Mutating a helical minibinder against pyrrolidone-carboxylate peptidase

The target was pyrrolidone-carboxylate peptidase from Saccharolobus islandicus, an enzyme that removes pyroglutamate from the N-terminus of peptides. The site was a mostly helical surface with hydrophobic, polar and charged side chains.

Target sequence: MTVLLFGFEPFLEYKENPSQLIVEALNGSTILKEEVKGVILPVEYEKIEDLIVTKIREMKPILTLGIGVAPGRAKITPEKIAINYKYSREGDNAGKKYKGEKIDPLGQDGIFTNIPVEDLVDLLNENGIPAELSLSAGSYLCNNAMYIIIREARKYNSLGGFIHVPLHESYAARIQRPIPSMSLDTMIRGIRLSMEFILTNKKENLTFS

Starting binder, 74 residues: SSPAQRARNAQRRAVLTQEIRQTAVRIKQVKARLKAARKSGASGRKIRRLEFSLRHNQRALPELKAQLAEVNRQ

The site took in one stretch of the target from Asp119 to Gly128 and another from Arg189 to Glu204. Residues numbered above 74 here are the target's, and the rest are the binder's. Each mutant was compared with the parent sequence, meaning the best design up to that point. All structures and effects on binding were computed, and none was measured.

The first mutant was L50R, in the binder's second helix, where Leu50 only grazed the target's Glu126. When modeled, it appeared to enhance binding, and it became the parent sequence. Arg50 formed a salt bridge with Glu126, so the gain probably came from offering that carboxylate a positive partner in place of a hydrocarbon.

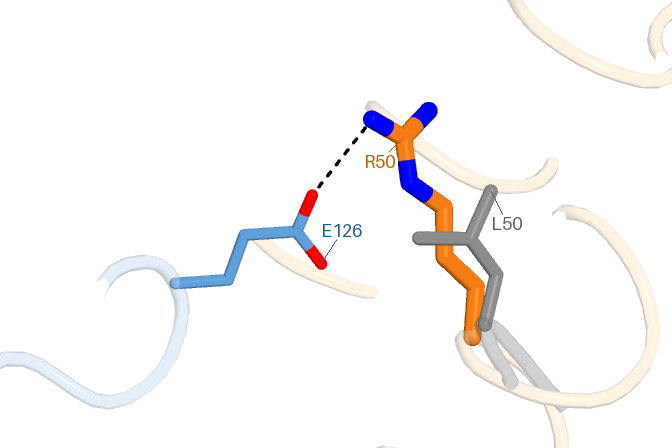
L50R beside target Glu126, with the old side chain in gray, the new one in orange and the target's residue in blue. Each close-up shows one of several predicted models, with close polar atoms joined by dashes; only those that persist from model to model count as bonds in the text.

Next came V15Q/H56Y/L64Y. His56, in the second helix, lay against the target's Leu193 and hydrogen bonded to Glu196, while Val15 in the first helix and Leu64 in the second had no lasting contact. Binding was expected to increase, and all three mutations were carried forward. Tyr56 rested on both Leu193 and Glu196, Gln15 brushed Asp185, and Tyr64 stayed clear of the target. The larger ring at 56 was the likeliest contributor, though this mutant alone could not separate the three.

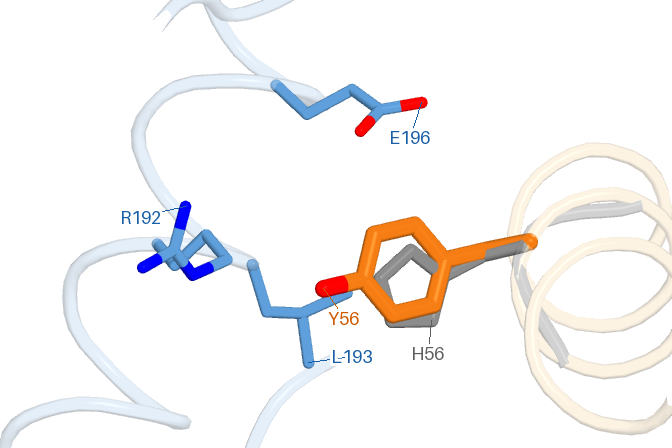
H56Y with target Arg192, Leu193 and Glu196.

S53N changed a second-helix serine that hydrogen bonded to the target's Asn127. The predicted interaction kept about the strength of the parent sequence, so Ser53 stayed. Asn53 preserved that bond, added one to Glu126 and reached Leu123, but the binder's Arg49 lost its own contact with Leu123 and Arg33 let go of the Glu126 backbone. The gains and losses may simply have cancelled.

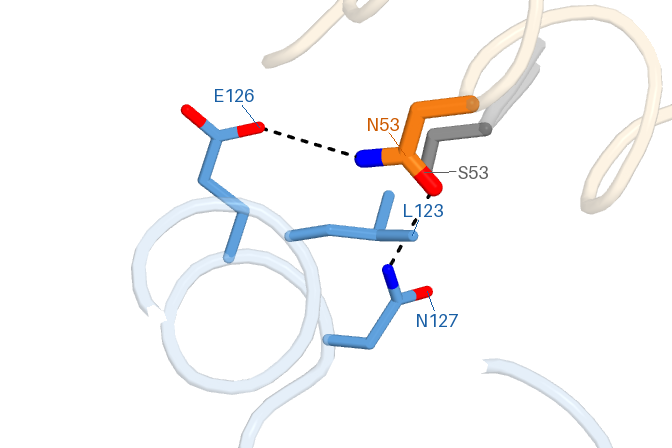
S53N with target Leu123, Glu126 and Asn127.

Y56H put histidine back where tyrosine lay across the target's Leu193 and Glu196. The computed binding call was a loss, and Tyr56 was retained. His56 touched Leu193 and recovered its hydrogen bond to Glu196, but the binder's Arg59 lost its salt bridge to that glutamate. This isolated position 56 from the earlier triple mutant, and suggested that a broad ring covering the surface was worth more than histidine's hydrogen bond.

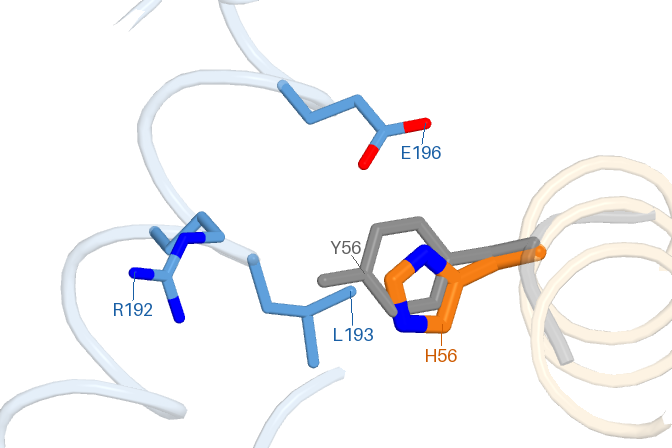
Y56H with target Arg192, Leu193 and Glu196.

R49M replaced a second-helix arginine that lay against the target's Asp119, Asp122, Leu123 and Phe197 and formed salt bridges with both aspartates and Glu126. In the model, binding appeared essentially unaffected, and the parent sequence stood. Met49 still contacted Asp122, Leu123 and Phe197, while the binder's Arg45 picked up a salt bridge to Asp122. Much of the value of Arg49 may therefore have been in its long aliphatic stem, with a neighbor able to cover for some of the charge.

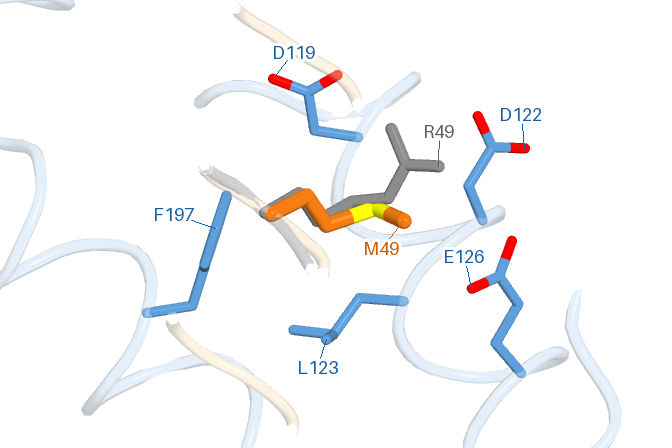
R49M with target Asp119, Asp122, Leu123, Glu126 and Phe197.

In Q15E/R33K/S53N, the outgoing Gln15 had brushed the target's Asp185, Arg33 in the first helix had leaned on Glu126 and bonded to its backbone, and Ser53 had bonded to Asn127. Binding was expected to stay level, and nothing was adopted. Glu15 had no lasting contact, Lys33 hardly reached Glu126, and Asn53 kept the Asn127 bond while again taking over the Leu123 contact from Arg49. A new salt bridge from Arg45 to the target's Glu204 may have offset the losses.

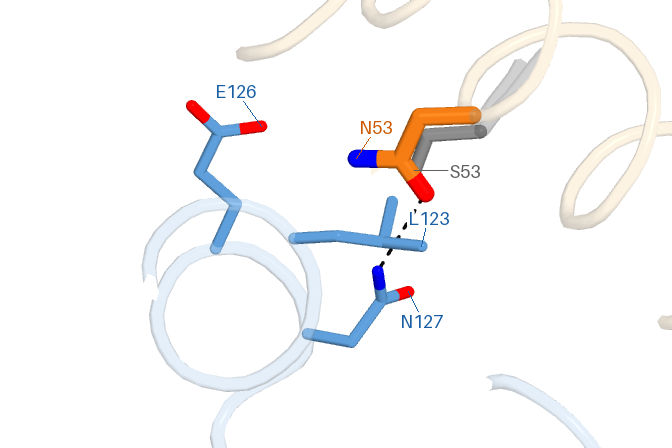
The S53N mutation of Q15E/R33K/S53N, with target Leu123, Glu126 and Asn127.

S40A altered a first-helix residue with no regular contact with the target. The modeled interaction held roughly its previous strength, and Ser40 remained. Ala40 made no contact either, which fitted that result, although Glu19 settled against the target's Arg189 and Arg45 paired with Glu204.

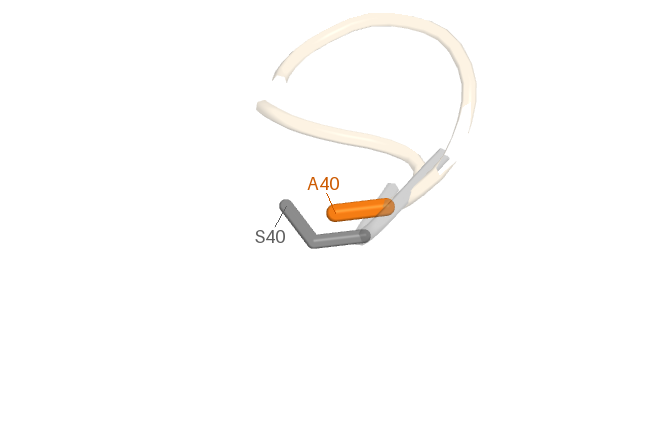
S40A, with no target residue near enough to be drawn.

F52D changed a second-helix phenylalanine that sat among the target's Leu123, Leu193, Glu196, Phe197 and Thr200. The predicted call was a large loss of binding, and the mutant was dropped. The binder could no longer be placed reliably, so there were no new contacts to read. Aspartate presumably left the hydrophobic patch uncovered while bringing a negative charge close to Glu196.

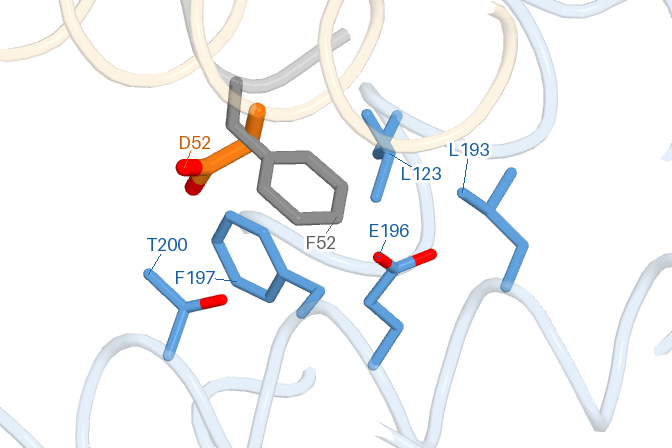
F52D with target Leu123, Leu193, Glu196, Phe197 and Thr200.

A4E/A32V/Y64W involved two first-helix alanines and Tyr64, none of which consistently touched the target. Modeling it appeared to leave binding about where it was, and the parent sequence was unchanged. Glu4 and Val32 stayed off the target and Trp64 only skimmed Arg189, probably too lightly for the extra bulk to matter.

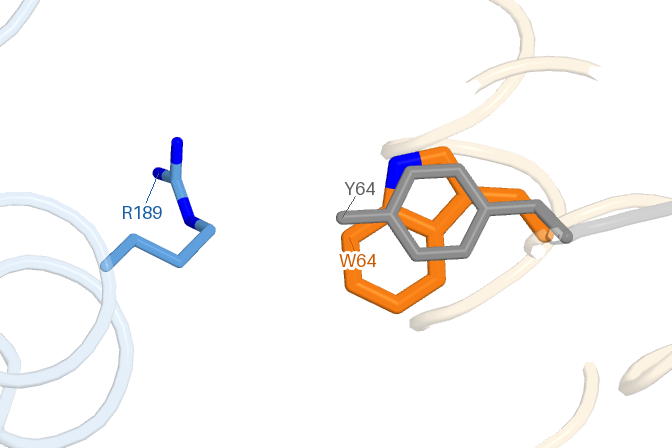
Y64W with target Arg189.

R26A/R33N/Y56R spanned both helices. Arg26 had rested on the target's Asn127 and bonded to its backbone, close to the like charge of Arg189. Arg33 had held the Glu126 backbone, and Tyr56 had covered Leu193 and Glu196. Binding was expected to decrease sharply, so none of these was kept. Ala26 still touched Asn127 and Asn33 grazed Glu126, but both backbone bonds were gone. Arg56 contacted Leu193 and paired with Glu196, yet it sat near the target's Arg189 and Arg192, and the binder's Arg48 and Arg59 lost their salt bridges. Charge repulsion and the missing hydrogen bonds were both plausible causes, and could not be told apart.

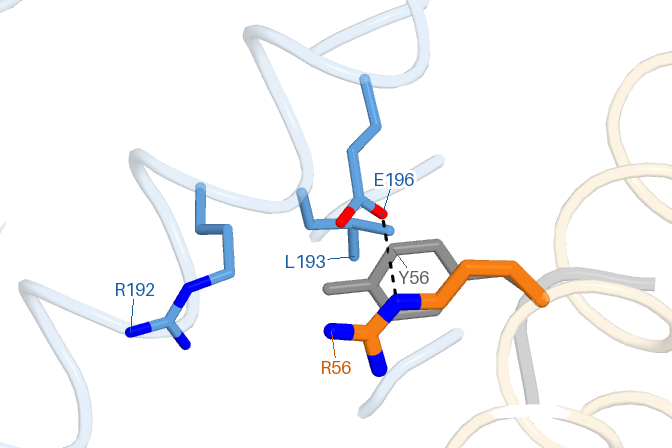
Y56R with target Arg192, Leu193 and Glu196.

F52K/Y56Q/R59Y replaced Phe52 on the hydrophobic patch, Tyr56 on the target's Leu193 and Glu196, and Arg59, which paired with Glu196. The predicted interaction lost a great deal of strength, and the parent sequence stayed. No trustworthy binding arrangement emerged. Exchanging both rings for flexible polar chains likely removed much of the nonpolar contact, though no single mutation could be blamed.

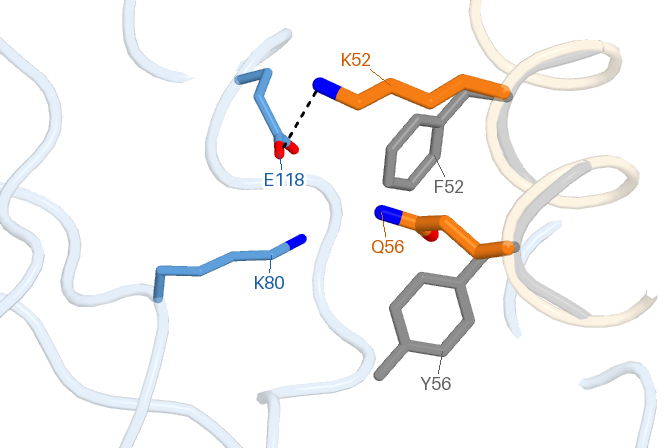
F52K and Y56Q, with the old binder laid onto the new pose and target Lys80 and Glu118 drawn.

E19L changed a first-helix glutamate that only just reached the target's Arg189. The computed binding call was a gain, and Leu19 joined the parent sequence. It lay against Arg189, and the binder's Arg26 was no longer close to that like charge. Glutamate might look like the natural partner for arginine, but it had formed no salt bridge here. Leucine probably made better use of the arginine's aliphatic stem, and reduced repulsion may have helped.

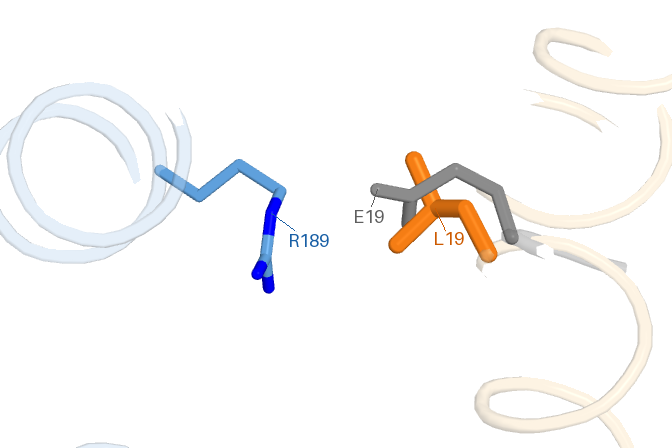
E19L with target Arg189.

A24P changed a first-helix alanine with no lasting target contact. As modeled, it appeared to impair binding, and it was set aside. Pro24 did not touch the target either, but contacts shifted elsewhere: Arg12 and Gln15 engaged the target's Asp185, while Arg48 and Arg49 lost salt bridges to Glu204 and Asp122, respectively. Proline lacks the backbone NH that a helix uses for hydrogen bonding, so it may have distorted the helix and changed how the binder sat.

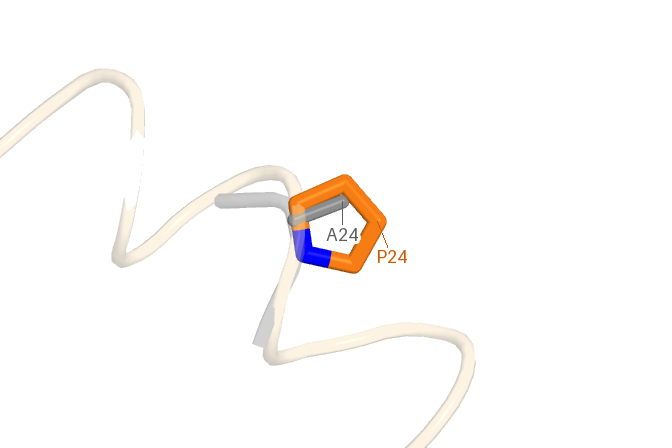
A24P, with no target residue within drawing range.

R45K/R48Y/F52L lay along the second helix, where Arg45 paired with the target's Asp119, Arg48 paired with Glu204, and Phe52 covered the hydrophobic patch. Binding was expected to fall far below that of the parent sequence, which was retained. The model found no dependable placement for the binder. Leucine may have been a poor substitute for the ring, but the two arginine changes could also have been responsible.

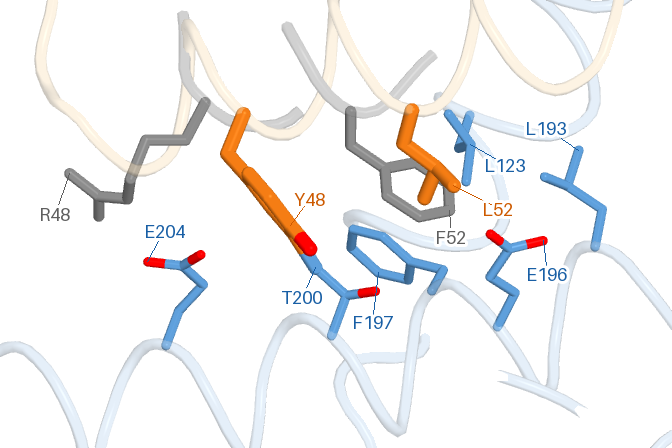
F52L and R48Y with target Leu123, Leu193, Glu196, Phe197, Thr200 and Glu204.

In A32V/R33K/S53N, Ala32 had been off the interface, Arg33 had bonded to the backbone of the target's Glu126, and Ser53 to Asn127. The predicted interaction was about as strong as before, and the mutations were not taken up. Val32 made no contact, Lys33 grazed Glu126, and Asn53 bonded to Asn127 and once more replaced Arg49 on Leu123. The binder's Arg26 gained a bond to the Glu126 backbone, perhaps making up for Arg33.

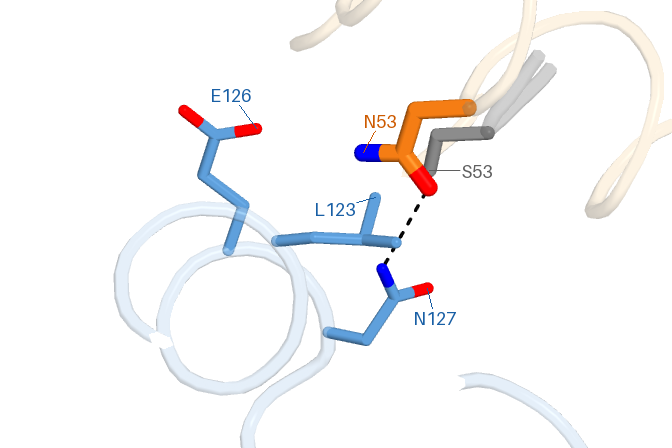
The S53N mutation of A32V/R33K/S53N, with target Leu123, Glu126 and Asn127.

N57S changed a second-helix asparagine that hydrogen bonded to the target's Asn127. The predicted call was a loss, so Asn57 stayed. Ser57 scarcely reached Asn127, and nearby the Arg26 bond to the Asn127 backbone, the Arg33 bond to the Glu126 backbone and the Arg50 salt bridge all disappeared, although Arg26 moved onto Glu126. Serine was probably too short to support this polar network.

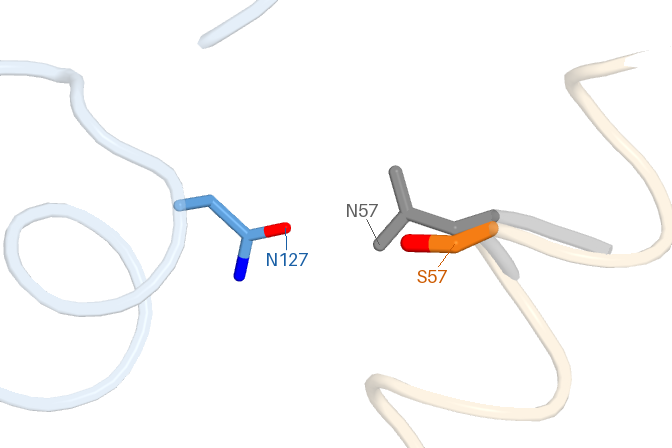
N57S with target Asn127.

N57L replaced the same hydrogen-bonding asparagine with a nonpolar residue of similar size. In the model it appeared to impair binding severely, and it was discarded. Leu57 made only glancing contact with the target's Asn127, Arg45 and Arg49 no longer lay against Asp119, and Arg48 lost Glu204. Together with the serine result, this suggested that position 57 needed both reach and polarity.

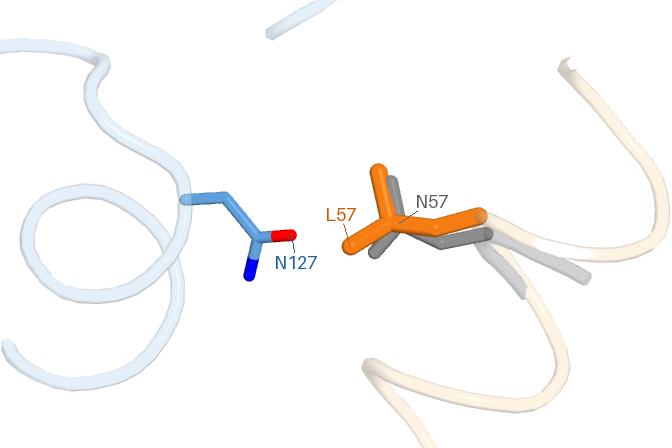
N57L with target Asn127.

Y56I put a branched aliphatic residue where tyrosine covered the target's Leu193 and Glu196. Binding was expected to decrease, and Tyr56 was kept. Ile56 touched the same residues, and the only loss elsewhere was the Arg33 bond to the Glu126 backbone, so the contacts did not readily explain the result. Tyrosine's broad face may have fitted better than either isoleucine or the smaller histidine ring.

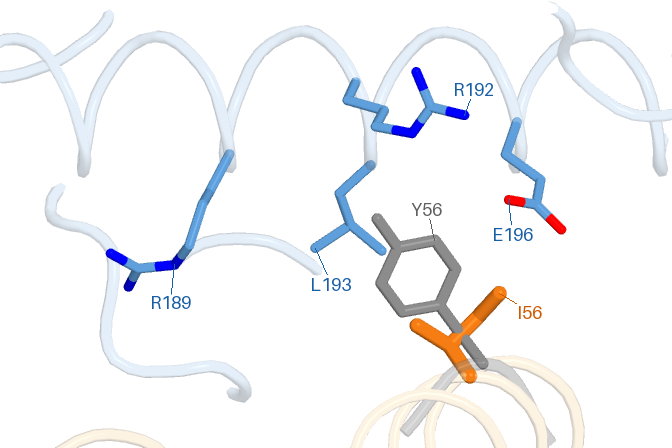
Y56I with target Arg189, Arg192, Leu193 and Glu196.

The best design overall was V15Q/E19L/L50R/H56Y/L64Y. It was predicted to bind far better than the starting binder, with moderate confidence in the modeled interface.

Final sequence: SSPAQRARNAQRRAQLTQLIRQTAVRIKQVKARLKAARKSGASGRKIRRREFSLRYNQRALPEYKAQLAEVNRQ

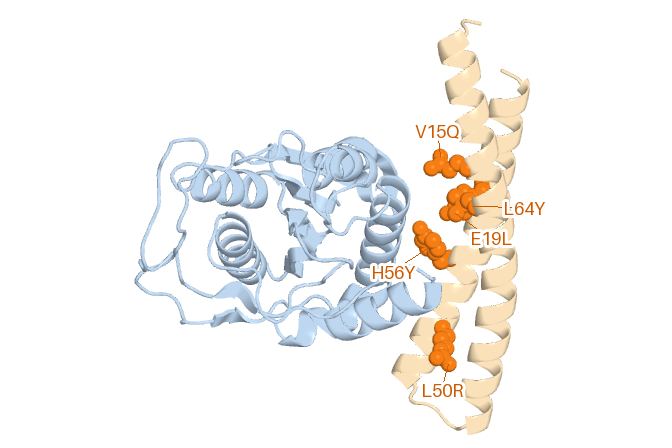
The final complex, with the target in pale blue, the binder in pale orange and the side chains that differ from the start as orange spheres.

Overall, the predictions favored a second helix carrying Phe52 on the target's Leu123, Leu193 and Phe197, a broad aromatic residue such as Tyr56 over Leu193 and Glu196, and the amide of Asn57 bonded to Asn127. Around that center they favored a positive residue at 50 for Glu126 and a hydrophobic one at 19 against Arg189. Arginines at 45, 48 and 59 matched the surrounding acidic residues, though none was tested alone. Position 49 accepted a long side chain, either arginine or methionine, and 53 accepted serine or asparagine. The predictions argued against aspartate at 52, histidine or isoleucine at 56, serine or leucine at 57, and proline within the first helix. Less certainly, since the evidence came from combined mutations, they also argued against other replacements for Phe52 and against a positive charge at 56, next to the target's Arg189 and Arg192.